Scientist: The target is a DUF5678 domain-containing protein from a Clostridia bacterium, possibly just one domain of it.

Target: MAWVTTEFEGGGKVMAVELTAVQKARKVQFANRRWFDDHLDELIAKYPGQVIAVHGDNVVAISSSNALRPEVQYREVVEQVQGKYDLDEVMITMVNREPVWNVWFPKKAE

Starting nanobody: EVQLVESGGGLVQAGGSLRLSCAASGSISNIVIMGWYRQAPGKQRVVVASILSDGSTSYSNSVKGRFTISRDNAKNTVYLQMNSLKPEDTAVYYCWLLRMYGGLYWGQGTQVTVSS

Where does the nanobody sit?

Colleague: Along the target's helix bearing Glu71, Tyr74 and Arg75, reaching to Leu87 and the strand containing Ile92. Numbering is sequential along each chain, not an antibody scheme. Every structure, gain and loss here is computed rather than measured.

Scientist: The first design changes the binder's Ile31 to Phe, Ser50 to Thr, Ser58 to Phe and Leu98 to Asp. On the target, Ile31 grazes Trp104, Ser50 grazes Arg75, Ser58 rests against Arg75 and Leu98 against Ile92. Do the edits hurt or help predicted binding?

Colleague: They hurt badly, leaving no reliable pose. Putting a charge against the target's hydrophobic Ile92 may be costly, though no edit is isolated.

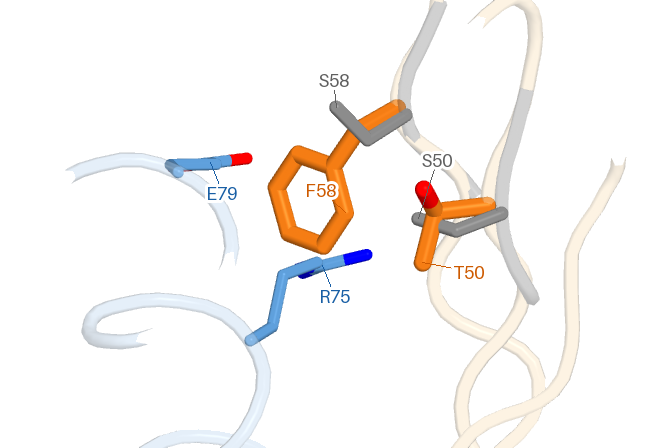
Ser58 to Phe and Ser50 to Thr, overlaid on the earlier pose near Arg75 and Glu79, with old side chains gray, new ones orange and target residues blue. Here and below, any dashes link polar atoms that lie close in one sampled model; a bond that most other predictions lack is treated as absent in the text.

Scientist: Next come Ser53 to His and Tyr101 to Leu. Ser53 hydrogen-bonds to the target's Glu71; Tyr101 lies against its Met94, Asn96 and Pro99, hydrogen-bonding to Asn96. Is predicted binding weaker?

Colleague: Yes, far weaker, with no clear placement. Leucine lacks tyrosine's ring and hydroxyl, and histidine may crowd the serine's spot.

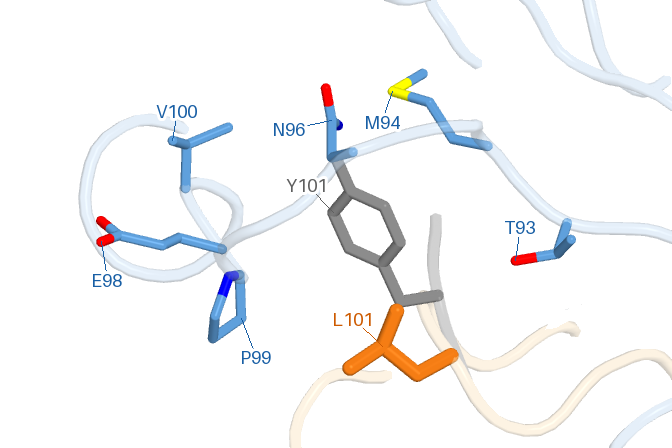
Tyr101 to Leu beside the target's Met94, Asn96 and Pro99.

Scientist: Consider Asn30 to Val, Leu52 to Gly, Ser58 to Asn and Arg99 to Met. Leu52 nestles against the target's Glu71, Val72 and Arg75, and Ser58 meets Arg75. Asn30 brushes its Trp101, Val103 and Trp104, and Arg99 its Tyr74. What happens to the modelled complex?

Colleague: It weakens greatly and loses its defined pose. Glycine at 52 removes a side chain that covers the helix, a plausible cause.

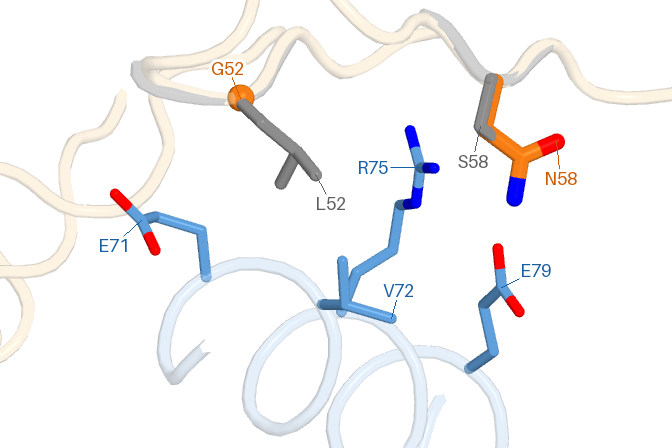
Leu52 to Gly and Ser58 to Asn, overlaid on the earlier pose by the target's Glu71, Val72, Arg75 and Glu79.

Scientist: Take Ser56 to Phe, Ser58 to Arg, Arg99 to His and Met100 to Ala. Both serines touch the target's Arg75, Ser56 only lightly, and Arg99 skims its Tyr74. Met100 contacts its Pro70 and Tyr74, with a backbone hydrogen bond to the latter. Help or harm?

Colleague: Severe predicted harm, and the placement becomes uncertain. Arg58 might repel the target's Arg75, while alanine offers Tyr74 little surface.

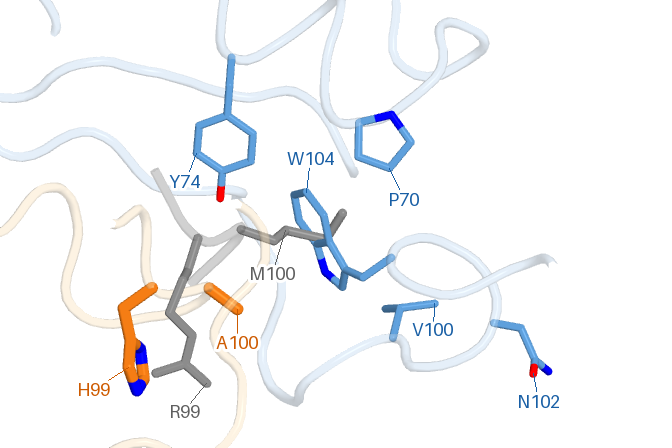
Met100 to Ala and Arg99 to His near the target's Pro70 and Tyr74.

Scientist: Do Ile31 to Val and Tyr101 to Arg make a weaker binder? Ile31 just reaches the target's Trp104, and Tyr101 covers its Met94, Asn96 and Pro99.

Colleague: Yes, a much weaker one in the prediction, without a dependable pose. Both designs lacking Tyr101 fare poorly, suggesting that patch suits an aromatic ring, although each carries another edit.

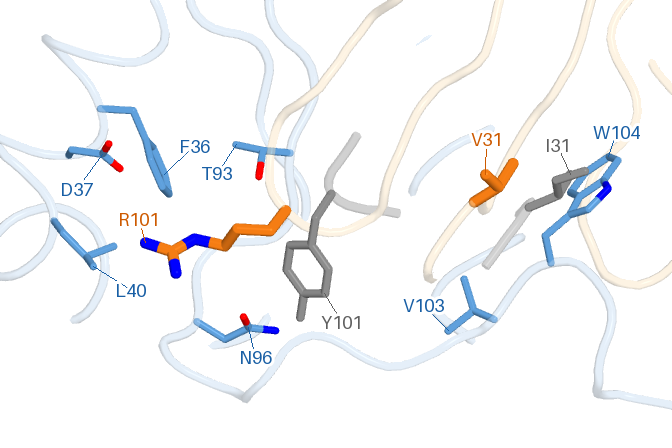
Tyr101 to Arg and Ile31 to Val with the target's Thr93, Asn96 and Trp104.

Scientist: What do Ile33 to Val and Leu104 to Val do to the complex? Ile33 leans on the target's Arg75, and Leu104 on its Leu87 and Asp88.

Colleague: They sharply reduce its predicted strength, and no convincing pose remains. Each removes only one carbon, so reach may matter at one or both positions.

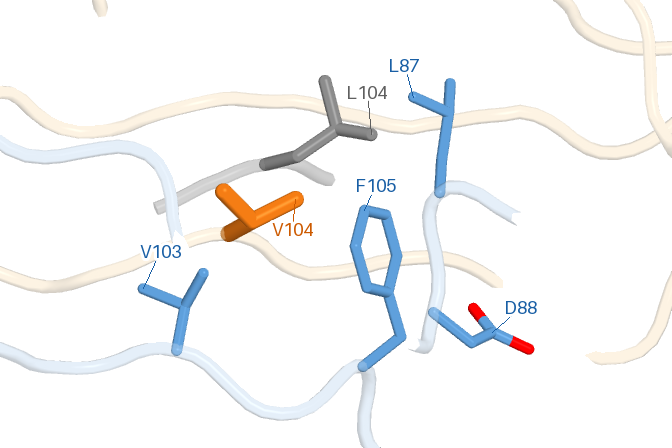
Leu104 to Val next to the target's Leu87 and Asp88.

Scientist: Now Asn30 to Gly and Met100 to Lys. Asn30 skirts the target's Trp101, Val103 and Trp104, while Met100 sits against its Pro70 and Tyr74. Do they hurt or help?

Colleague: They are predicted to hurt greatly, with the pose unresolved. Lysine's charge may be unwelcome beside those rings, or glycine may loosen CDR1.

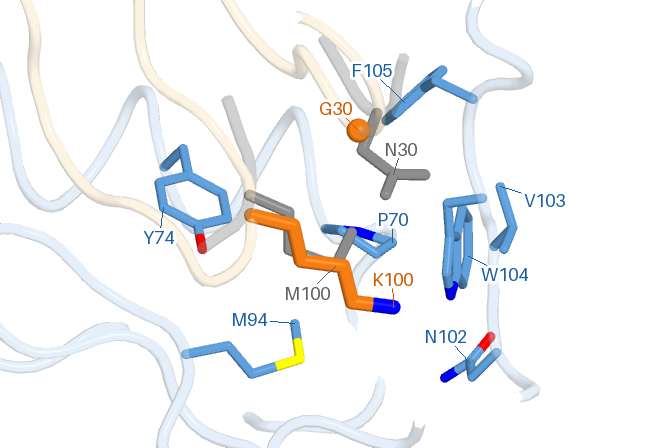
Met100 to Lys and Asn30 to Gly near the target's Pro70, Tyr74 and Trp104.

Scientist: Ser29 has no lasting target contact, and Ser58 adjoins the target's Arg75. Do Ser29 to Tyr and Ser58 to His weaken binding?

Colleague: Yes, heavily in the model, which finds no firm arrangement. Histidine may be too bulky at 58; the contacts say nothing about Tyr29.

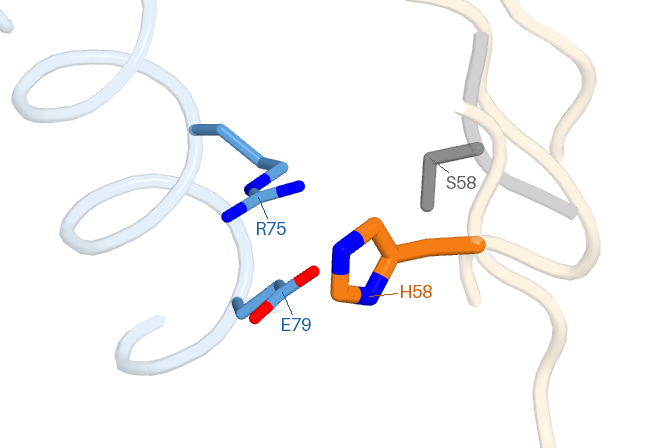
Ser58 to His by the target's Arg75 and Glu79.

Scientist: What about Leu52 to Ile with Ser58 to Pro? Leu52 covers the target's Glu71, Val72 and Arg75, and Ser58 also meets Arg75.

Colleague: The predicted complex is far weaker and its geometry unclear. Isoleucine keeps leucine's size, whereas proline removes a backbone NH and could distort the binder's strand.

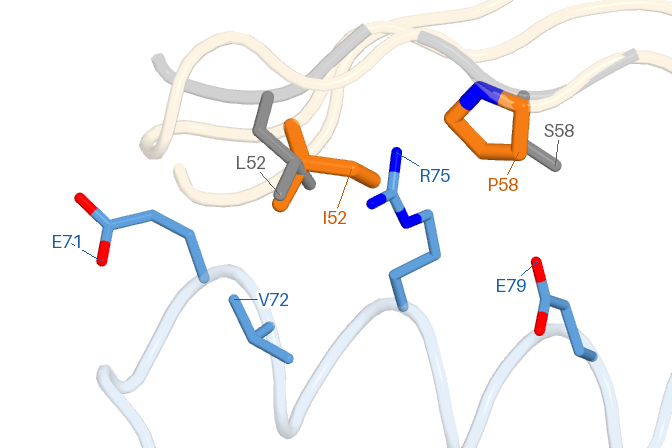
Leu52 to Ile and Ser58 to Pro, overlaid on the earlier pose by the target's Glu71, Val72, Arg75 and Glu79.

Scientist: Say whether Ser58 to Asn and Trp96 to Tyr hurt or help. Ser58 lies by the target's Arg75, and Trp96 presses on its Leu87.

Colleague: They hurt predicted binding greatly, giving no trustworthy pose. Tyrosine's smaller ring may cover the target's Leu87 poorly, but Asn58 could equally be responsible.

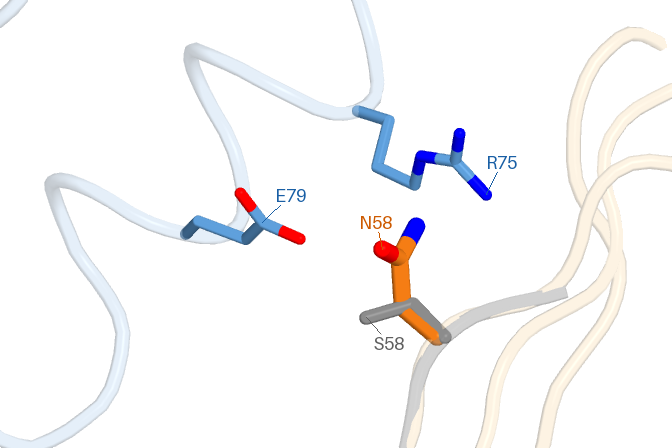
Ser58 to Asn, overlaid on the earlier pose near the target's Arg75 and Glu79.

Scientist: Still from the starting design, do Ser53 to Thr and Leu98 to Ile weaken binding? Ser53 hydrogen-bonds to the target's Glu71, and Leu98 touches its Ile92.

Colleague: No, predicted binding is stronger, and this becomes the running best. Ile98 contacts the target's Tyr74 as well as Ile92, while Thr53 only grazes Glu71. The binder's Ser56 also gains a hydrogen bond to the target's Arg75, and its Val47 reaches Leu87. Isoleucine's branching may fit better between helix and strand, though the edits' contributions cannot be separated.

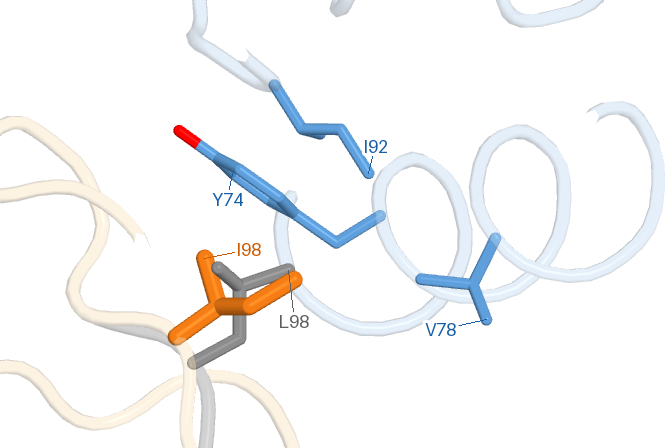
Leu98 to Ile among the target's Tyr74, Val78 and Ile92.

Scientist: On that running best, what do Leu52 to Lys and Ile98 to Leu do? Leu52 rests on the target's Glu71, Val72 and Arg75, and Ile98 on its Tyr74 and Ile92.

Colleague: They weaken the modelled complex drastically, leaving no credible pose. The starting design manages with Leu98, so lysine is the likelier cause, perhaps by bringing positive charge against the target's Val72 and Arg75.

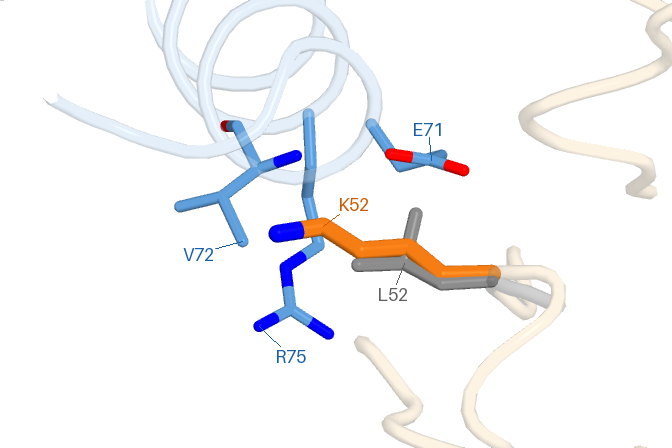
Leu52 to Lys, overlaid on the earlier pose by the target's Glu71, Val72 and Arg75.

Scientist: Next are Ile28 to Leu, Leu52 to Ile, Ser58 to Thr and Met100 to Asn. Ile28 has no steady partner. Leu52 meets the target's Glu71, Val72 and Arg75, Ser58 now hydrogen-bonds to its Glu79, and Met100 contacts its Pro70 and Tyr74. Hurt or help?

Colleague: They help predicted binding, and all four carry forward into the new running best. Ile52 keeps the same partners, Thr58 trades the hydrogen bond for packing against Glu79, and Leu28 still makes no lasting contact. Asn100 gives up Pro70 but lies against Tyr74 and hydrogen-bonds to it; a neutral amide may suit that partly polar ring. No edit earns sole credit, but Ile52's presence here points to proline as the earlier problem.

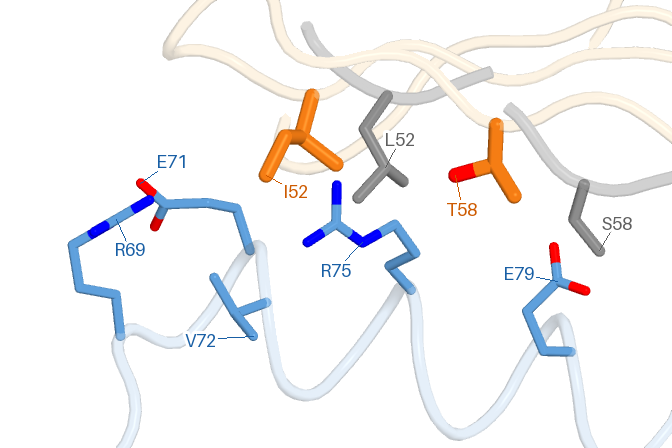
Leu52 to Ile and Ser58 to Thr along the target's Glu71, Val72, Arg75 and Glu79.

Scientist: From there, do Gly26 to Met, Val32 to Ile, Ile33 to Ala and Ile52 to Ala weaken binding? Gly26 has no regular contact. Val32 touches the target's Glu71 and Tyr74, Ile33 its Arg75, and Ile52 its Glu71, Val72 and Arg75.

Colleague: Yes, predicted binding falls steeply, with no settled pose. The two alanines probably strip away hydrophobic cover from the target's helix.

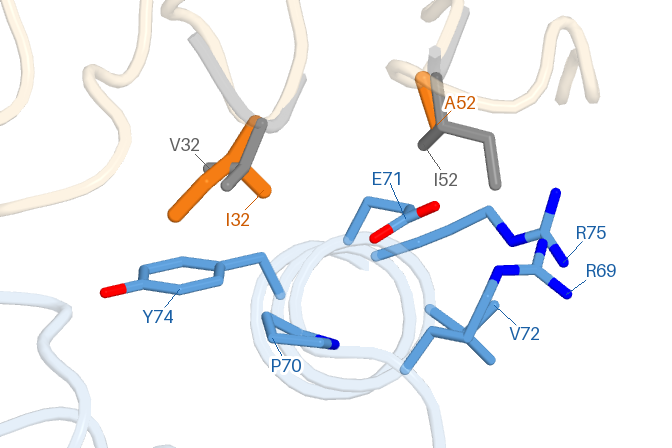
Val32 to Ile and Ile52 to Ala, overlaid on the earlier pose by the target's Glu71, Val72, Tyr74 and Arg75.

Scientist: How do Val32 to Thr, Ser56 to Ala, Thr58 to Ser and Arg99 to Ala affect the complex? On the target, Val32 meets Glu71 and Tyr74, Ser56 hydrogen-bonds to Arg75, Thr58 touches Glu79 and Arg99 brushes Tyr74.

Colleague: It is predicted to be much weaker, its pose in doubt. Alanine removes Ser56's hydroxyl and threonine makes position 32 more polar; either could matter.

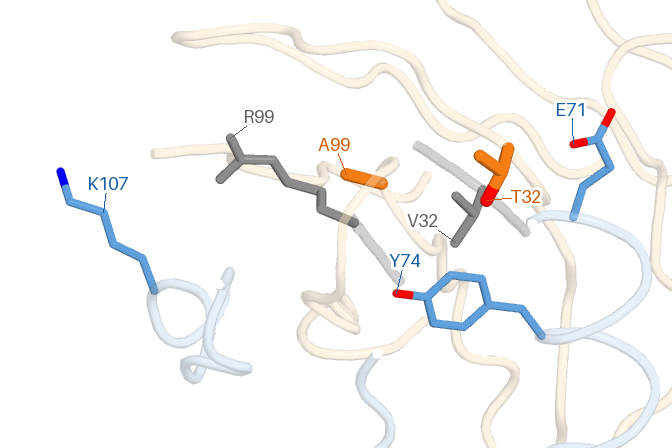
Val32 to Thr and Arg99 to Ala near the target's Glu71 and Tyr74.

Scientist: Do Gly26 to Ser, Ser56 to Arg, Ile98 to Asn and Asn100 to Ile hurt or help? Gly26 lacks a steady partner. Ser56 hydrogen-bonds to the target's Arg75, Asn100 to its Tyr74, and Ile98 sits against its Tyr74 and Ile92.

Colleague: They hurt greatly in the prediction, and no reliable placement emerges. Arg56 may repel the target's Arg75, and Asn98 puts a polar group into a hydrophobic contact.

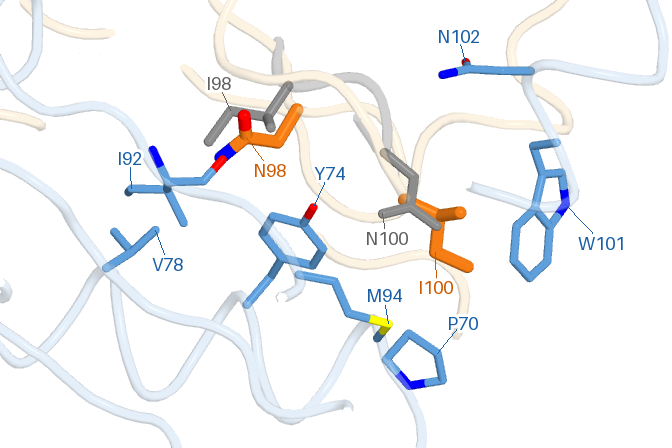
Asn100 to Ile and Ile98 to Asn by the target's Pro70, Tyr74 and Ile92.

Scientist: Which design is best overall?

Colleague: The one combining Ile28 to Leu, Leu52 to Ile, Ser53 to Thr, Ser58 to Thr, Leu98 to Ile and Met100 to Asn. Its predicted binding is far better than the start's, though confidence in the interface is moderate.

Final nanobody: EVQLVESGGGLVQAGGSLRLSCAASGSLSNIVIMGWYRQAPGKQRVVVASIITDGSTTYSNSVKGRFTISRDNAKNTVYLQMNSLKPEDTAVYYCWLIRNYGGLYWGQGTQVTVSS

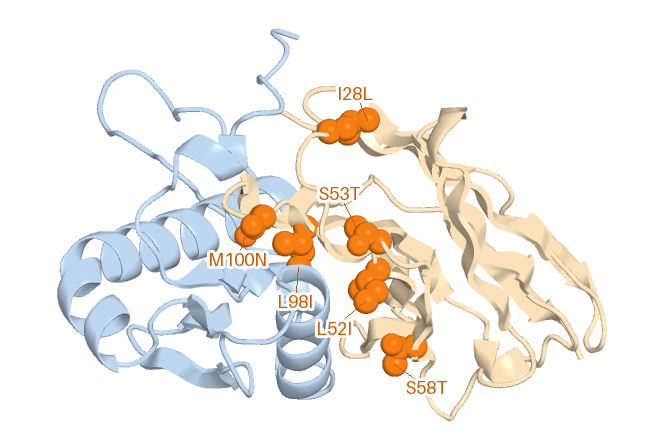
The whole final complex, with the target pale blue, the binder pale orange and changed side chains as orange spheres.

Scientist: So what does this target want?

Colleague: The predictions favor hydrophobic cover on its helix from Glu71 to Arg75, supplied by the binder's Val32, Ile33 and Ile52, with Ile98 bridging to the target's Ile92. The binder's Trp96 and Leu104 cover the target's Leu87, and its Tyr101 covers Met94 and Pro99.

Around these, they favor compact polar side chains. In the final model, the binder's Thr53 hydrogen-bonds to the target's Glu71, Ser56 to Arg75 and Asn100 to Tyr74, while Thr58 rests on Glu79. Salt bridges join the binder's Asp54 and Arg45 to the target's Arg69 and Asp88, respectively.

They disfavor shrinking the hydrophobic contacts, placing positive charge near the target's Arg75, making binder position 98 polar, replacing Tyr101, or putting bulk or proline at 58. Every design combines edits, so each preference remains an inference.